# Minibinder design against a Clostridium YopX protein domain-containing protein

The target was a YopX protein domain-containing protein from Clostridium.

Target sequence: MNYKYVSESTFDNVGLHDCQIIGIHMDDKFLNLEFDHIDILKNHPLNEFGCSKATGKAKIIFEDFNILNSFVYDKSKIIKGGSPISIIRPIVFNKEMEGMDVIVVETEKNYENHVFCKILCDKNGLYEFWFAFKKVTICWNEFEGDAWFAHWNQEV

Starting binder: MEKELMDILFYYSQKGYKPSAVLYKGIDLEDEEIQEDIRENTSDNSLVLKDDDNNVAVITLTPPQ

A model of the two together, with the target as the first chain:
């Protein structure tokens, strides 16, 4: 499959907030996440429009990756005294990501040139996915309009 | 604690373990239900991390086959 736009190492130049994961495919070498759309930020090297732009369907490909942990927030435990706690339980990193909305993505470099990635998602509950990768490629075909935040006199 | 946890998970993952973790955030360590839950998730293959903010991580390290 050919993509009109292919960008390497620009994960920090893409916004995923409120984007939906519509596909996940994983083998020994590649973790592929497919999205209903992504937002190509104003500072992205391939964005020549002067504002952040929403795409159509997009794919993000992670290479040399390691799954670290996947979690679901368990709100079923009630502590004495009525104070809420968070028990965050492990789950399998798999097709259940399909249909989840991305809330927050955080990255941090580690040793050995890997990037640690945390993705907080919502789908009738809160989920968090932790993985590491060395290489990321972002692929899309169309810019379909201005990002929902493009006219907020700011880049945040 | 999360940064240390991610480093531990990555380290053992690179060695062929299949790590997983339960996180307890903002817990009362004297709560009997919480202590029971921690015991149920702790085994001989577990590492336990604690910090000064009442956060606990119980890491289970499944050995390489």
């Amino acid at each position: 499959m050919n993509y009109k736009y292919v960008s390497e190492s620009t994960f920090d130049n893409v916004g995923l907030h409120d984007c939906q994961i519509i596909g996940i495919h994983m083998d020994d070498k590649f973790l592929n996440l497919e999205f209903d759309h992504i937002d190509i930020l104003k500072n992205h090297p391939l964005n020549e429009f002067g504002c952040s732009k929403a795409t159509g369907k997009a794919k993000i490909i992670f290479e040399d990756f390691n799954i670290l942990n996947s979690f679901v927030y368990d709100k079923s435990k009630i502590i004495k005294g009525g104070s809420p706690i968070s028990i965050i339980r492990p789950i399998v990193f798999n097709k259940e990501m399909e249909g989840m909305d991305v809330i927050v993505v955080e990255t941090e470099k580690n040793y050995e040139n890997h990037v640690f990635c945390k993705i907080l998602c919502d789908k009738n509950g809160l989920y968090e996915f932790w993985f590491a990768f060395k290489k990321v490629t972002i692929c899309w075909n169309e810019f379909e309009g201005d990002a929902w935040f493009a006219h907020w006199n700011q880049e945040v | 604690m999360e940064k240390e946890l991610m480093d531990i998970l990555f380290y053992y993952s690179q060695k062929g373990y299949k790590p997983s973790a339960v996180l307890y955030k903002g817990i009362d360590l004297e709560d009997e239900e919480i202590q029971e839950d921690i015991r149920e998730n702790t085994s001989d293959n577990s590492l336990v991390l604690k910090d000064d903010d009442n956060n606990v991580a119980v890491i289970t390290l499944t050995p390489p086959q």

All structures and outcomes here are computed predictions, not measurements, and real binding may differ.

## The binder's first strand and first helix

The first variant combined L5F, L23D, Y24F and D37V. In the starting binder, which served as the initial reference, Leu5 lay against target Trp130, Tyr24 rested on target Ile87, and Asp37 formed a salt bridge with target Arg89. Binder Leu23 contacted target Phe71 and Ile88, pairing backbones with the latter. The variant ranked lower and was dropped. It could not be placed reliably on the target. A charge at a hydrophobic site and the removal of a salt bridge are plausible causes, but no mutation can be singled out.

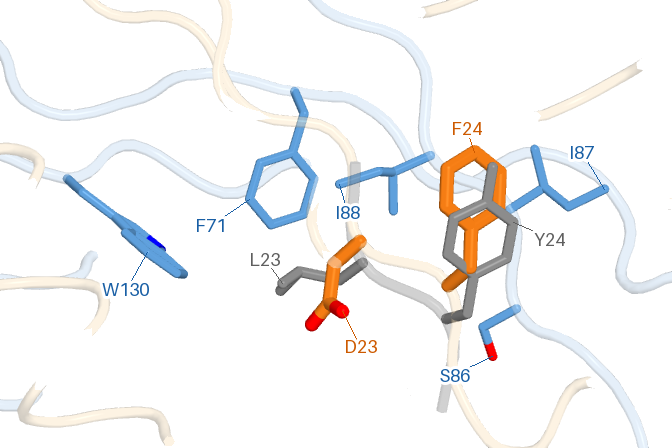
L23D and Y24F beside target Phe71, Ile87 and Ile88, with old side chains in gray, new ones in orange and target residues in blue. These views use one predicted model apiece and draw its polar contacts as dashes; only those that persist from model to model count as bonds in the text.

F10Y, Q14K, P19S and K25R came next, together. On the binder's first helix, Phe10 sat among target Asn66, Leu68, Tyr111, His114, Phe116 and Ala132, and Gln14 hydrogen-bonded to target Asn66. On its first strand, Pro19 grazed target Leu68 and Asn69, while Lys25 paired backbones with target Ser86 and leaned on Ile88. Predicted affinity rose, and all four mutations entered the reference. Tyr10 hydrogen-bonded to target Glu112 and His114, Lys14 formed a salt bridge with the same glutamate, and Ser19 stayed peripheral. Arg25 kept the old contacts, adding a hydrogen bond to target Tyr73 and a salt bridge with target Glu128. Pairing these acidic residues with positive charges may have helped, though this variant could not apportion credit.

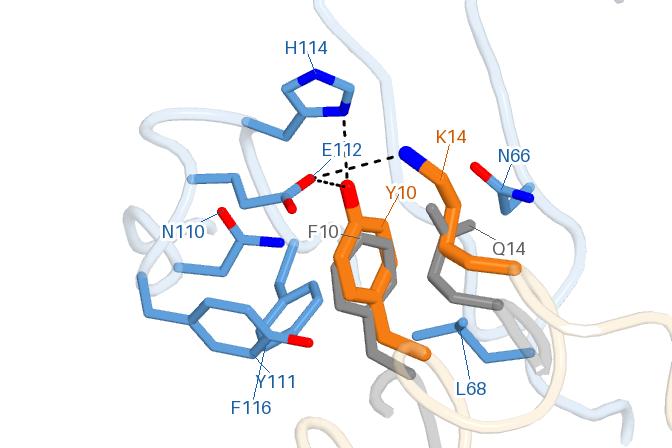
F10Y and Q14K with target Asn66, Glu112, His114 and Phe116.

M6Q replaced a methionine of the first helix that nestled among target Leu68, Phe116, Lys118 and Trp130. The variant scored below the reference. Gln6 retained only Phe116 and Trp130 as partners. Glutamine is about as long as methionine, but its polar amide probably suited this largely nonpolar surface less well.

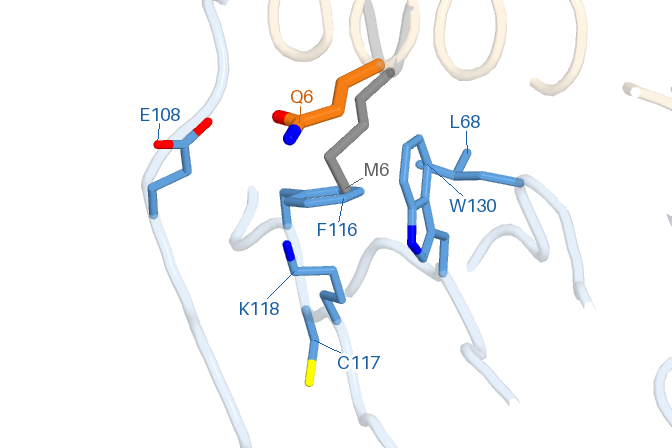
M6Q among target Leu68, Phe116, Lys118 and Trp130.

On the binder's first strand, A21N enlarged a residue that touched target Phe71. The modelled interaction got weaker. Asn21 still met Phe71 and also hydrogen-bonded to target Asn69, so its contacts offered no clear explanation. Stripping water from the amide may have cost more than the bond returned.

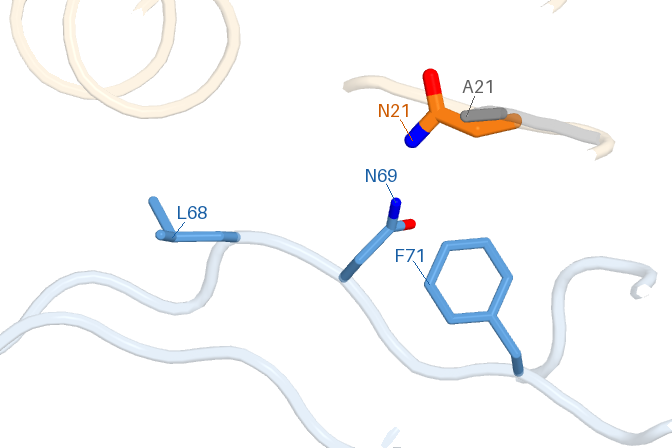
A21N next to target Leu68, Asn69 and Phe71.

## The loops and the start of the first helix

I27V shortened a binder loop residue that only brushed target Ile85. This variant ranked higher and became the reference. Val27 made fuller contact with Ile85, and binder Asp37 picked up a salt bridge with target Lys77, although binder Arg25 came close to the like-charged target Lys118. The smaller side chain perhaps let the loop settle more snugly.

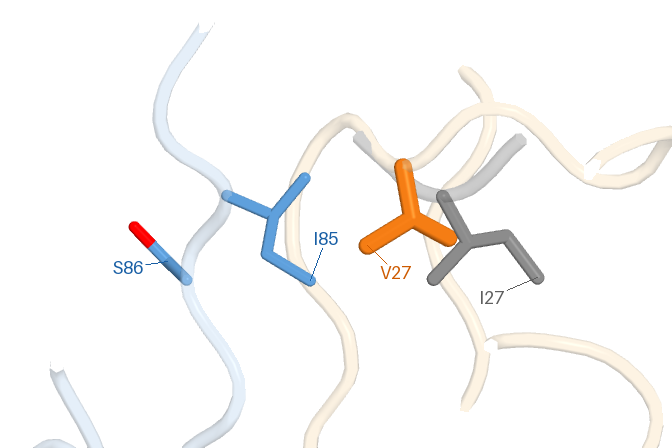
I27V beside target Ile85 and Ser86.

K3F put an aromatic ring near the start of the first helix, where the lysine had lain along target Glu108 and Phe116. Predicted affinity fell sharply. The binder adopted a different pose, with Phe3 against target Val104, Glu106, Lys118, Leu120 and Glu128. The ring may have favored this other patch at the expense of the original fit.

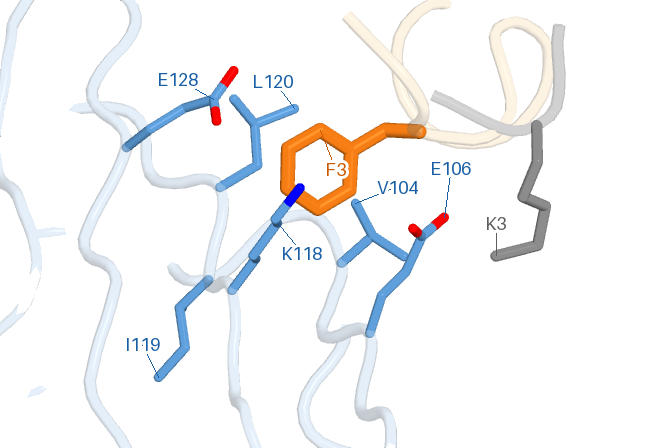
K3F with target Val104, Glu106, Lys118, Leu120 and Glu128, the old binder superimposed on the new pose.

N54G altered a binder loop residue that had no consistent contact with the target. The variant scored above the reference and replaced it. Gly54 made no lasting contact either, and the salt bridge from binder Asp37 to target Lys77 disappeared, so the interface did not explain the gain. Glycine allows unusual backbone angles and may have eased the loop.

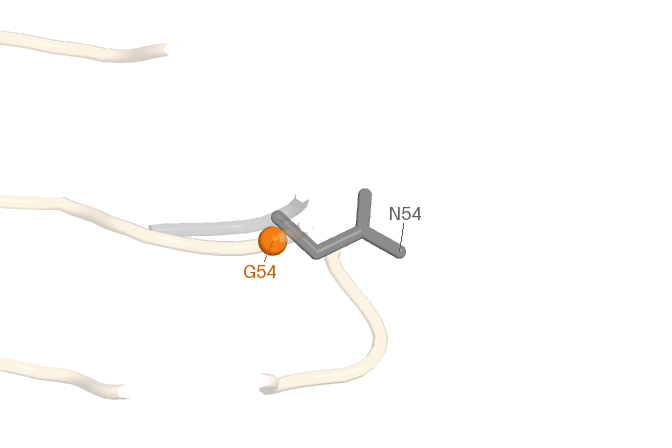
N54G, with no target residue near enough to be drawn.

## The helix face and the paired strand

Y10F, K14Q, S19P and N41Q were combined, the first three restoring starting residues. In the reference, binder Tyr10 filled the site around target Leu68 and Phe116 and hydrogen-bonded to Glu112 and His114, while binder Lys14 formed a salt bridge with Glu112. Ser19 lightly touched target Leu68 and Asn69, as Asn41 did target Arg89. The result was expected to be a much weaker binder. Phe10 kept the hydrophobic core of its site but lost target Asn110, Tyr111 and Glu112, and Gln14 merely grazed target Asn66. Pro19 and Gln41 stayed marginal. Losing both links to Glu112 at once may have mattered, but the four effects could not be separated here.

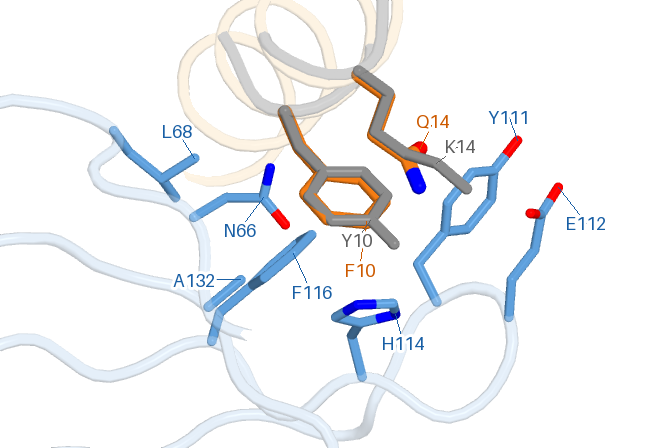
Y10F and K14Q with target Asn66, Tyr111, Glu112 and His114.

M6W introduced the largest side chain where binder Met6 met target Leu68, Phe116, Lys118 and Trp130. It ranked far lower. Trp6 reached target Glu108 and kept Phe116 and Trp130, but lost Leu68 and Lys118. Binder Lys3 and Asp7 also came away from Phe116, suggesting that the rigid ring disturbed the seating of the helix.

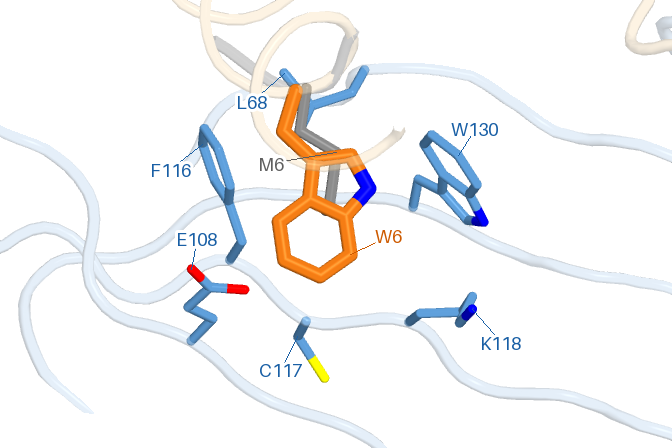
M6W among target Leu68, Glu108, Phe116 and Trp130.

Y10K exchanged the binder's tyrosine, which lay on target Leu68, Phe116 and Ala132 and bonded to Glu112 and His114, for a flexible, positively charged side chain. The modelled interaction got much weaker, and no dependable pose emerged. Despite the nearby glutamate, lysine probably could not replace the ring's broad nonpolar contact, and its charge would be costly to bury.

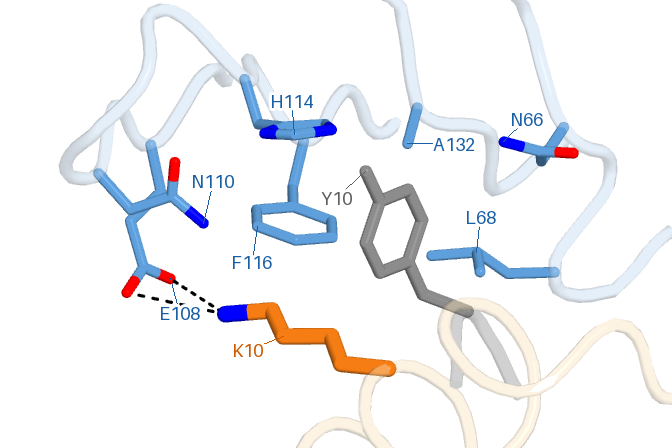
Y10K with target Leu68, His114, Phe116 and Ala132.

With M6I, a branched hydrophobic residue took the methionine's place among target Leu68, Phe116, Lys118 and Trp130. Predicted affinity fell steeply. Ile6 lost Leu68 and Lys118, just as glutamine and tryptophan had, and binder Lys3 lost its contacts with target Glu108 and Phe116. Hydrophobicity alone seemed insufficient: the site apparently needed the reach and flexibility of methionine too.

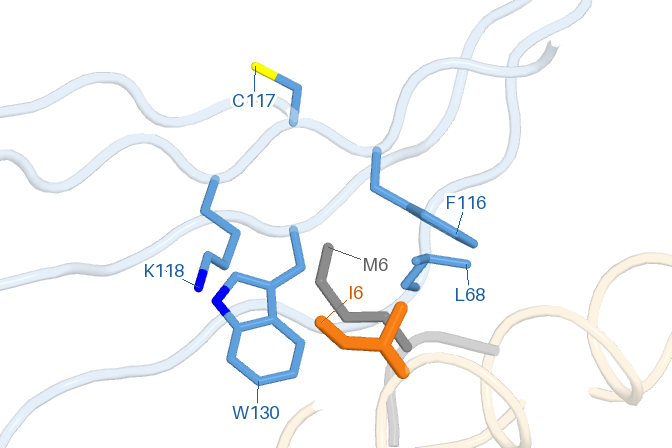
M6I among target Leu68, Phe116, Lys118 and Trp130.

L23P changed the binder strand residue that contacted target Phe71, Ile88 and Trp130 and paired backbones with Ile88. The variant scored far below the reference. Pro23 still touched Ile88 but without the hydrogen bond. Binder Tyr24 left target Ile87, and binder Arg25 lost its backbone bond to target Ser86. Proline has no amide hydrogen and fits strands poorly, so it probably undid the pairing along this stretch.

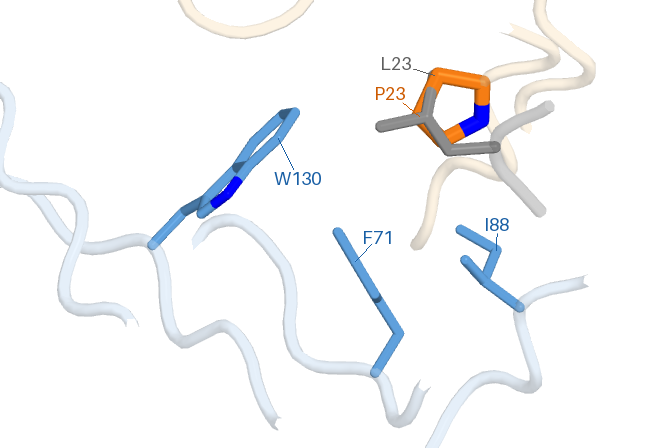
L23P beside target Phe71, Ile88 and Trp130.

## The interface rim and the site around binder position 10

In the binder's second helix, E33D trimmed a glutamate that just reached target Lys77. Predicted affinity was essentially unchanged, and the reference kept Glu33. Asp33 had no stable target contact, while binder Asp37 paired with Lys77 and binder Ile34 met target Ile79. Position 33 appeared too peripheral for so mild a change to matter.

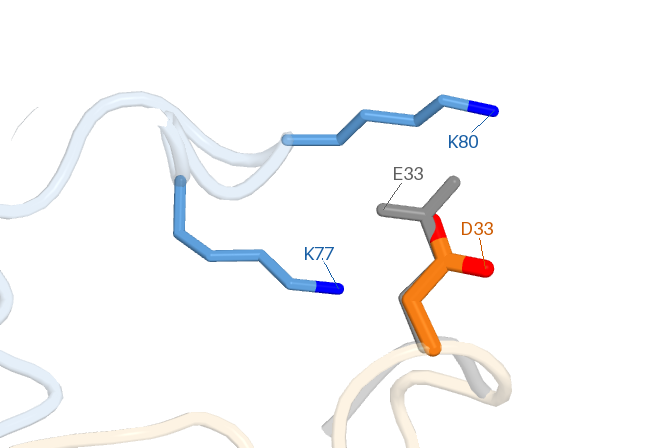
E33D near target Lys77 and Lys80.

Y10F, now alone, removed the hydroxyl from the tyrosine that hydrogen-bonded to target Glu112 and His114. The variant ranked about level with the reference and was not adopted. Phe10 lost those bonds but still contacted target Asn66, Leu68, His114, Phe116 and Ala132. The ring therefore seemed to supply most of this position's value, and Y10F by itself did not account for the large drop seen when it accompanied K14Q, S19P and N41Q.

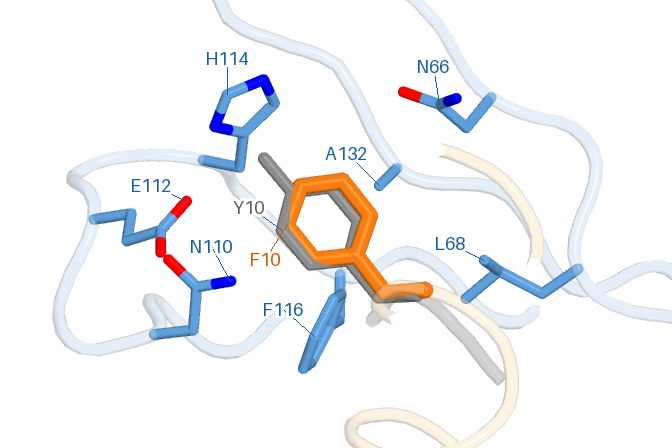
Y10F with target Leu68, Glu112, His114 and Phe116.

S19P was also made singly, at the binder strand position that skimmed target Leu68 and Asn69. The modelled interaction weakened. Pro19 made the same faint contacts, but binder Ser13 lost its hydrogen bond to target Asn66, and binder Lys14 its salt bridge with target Glu112. The effect was probably indirect, with proline's constrained backbone shifting the end of the neighboring helix.

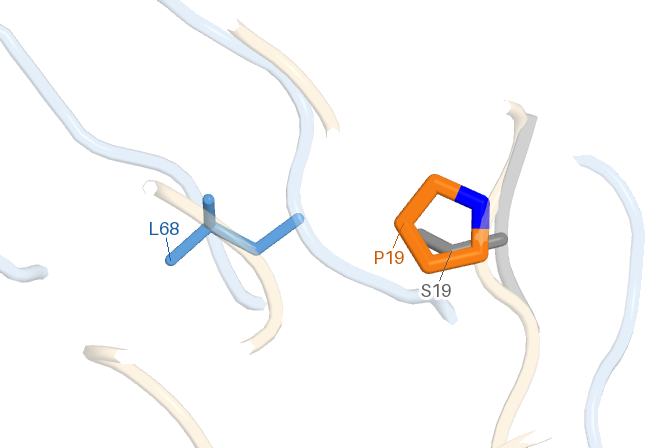
S19P beside target Leu68.

E2Y replaced the binder glutamate that formed a salt bridge with target Lys118 and rested against Trp130. This variant was expected to bind far more weakly. Tyr2 kept the Trp130 contact but could not form the salt bridge, which suggests that the negative charge was what mattered here.

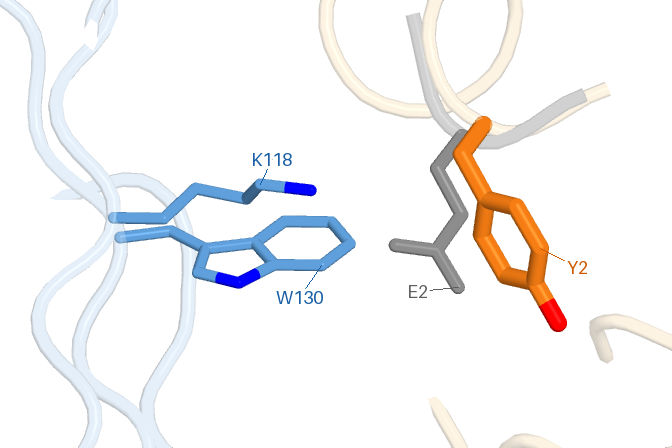
E2Y with target Lys118 and Trp130.

Y10E placed an acid where the binder's ring had covered target Leu68, Phe116 and Ala132 and reached the Asn110 to Glu112 stretch. It scored below the reference. Glu10 hydrogen-bonded to target His114 but otherwise touched only Leu68 and Phe116, and binder Lys14 lost its salt bridge with Glu112. As with lysine, a charged chain seemed a poor substitute for an aromatic ring.

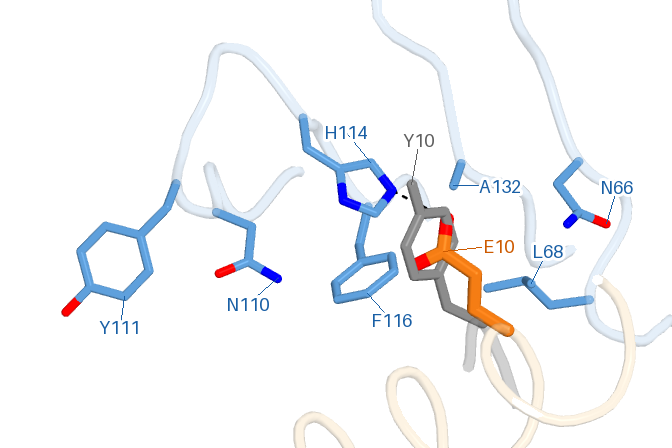
Y10E with target Leu68, Tyr111, His114 and Phe116.

## The whole interface

The best design was the reference established by N54G, carrying F10Y, Q14K, P19S, K25R, I27V and N54G. It ranked far higher than the starting binder, and its interface was predicted with confidence.

Final binder: MEKELMDILYYYSKKGYKSSAVLYRGVDLEDEEIQEDIRENTSDNSLVLKDDDGNVAVITLTPPQ

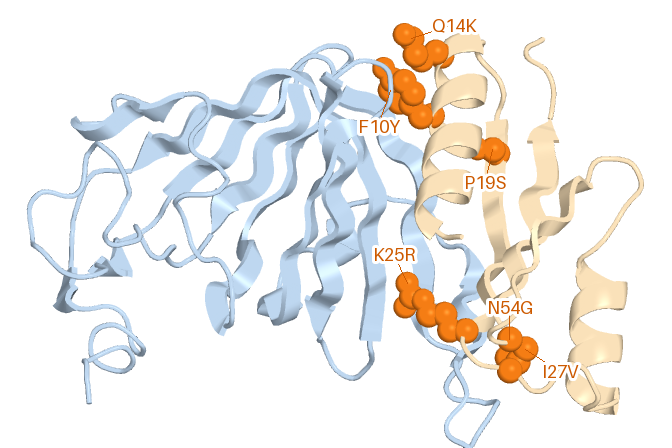
The final complex, with the target in pale blue, the binder in pale orange and side chains that differ from the start as orange spheres.

The predictions favored a binder that laid a helix across target Leu68, Phe116 and Trp130. That helix did best with an acid at position 2 facing target Lys118, a slender, flexible methionine at 6, and an aromatic ring at 10, either tyrosine or phenylalanine. Alongside it, the predictions favored a strand paired with target Ser86 and Ile88, with leucine at 23 supplying both hydrophobic contact and backbone hydrogen bonding. Positive residues at binder positions 14 and 25 complemented target Glu112 and Glu128, though neither was tested alone. Valine at 27 and glycine at 54 were each preferred in the binder's loops.

The predictions disfavored proline at binder position 19 or 23, a charge of either sign at 10, and polar, branched or bulky replacements at 6. They also argued against asparagine in place of the small alanine at 21, and against trading the charged residues at 2 and 3 for aromatic rings.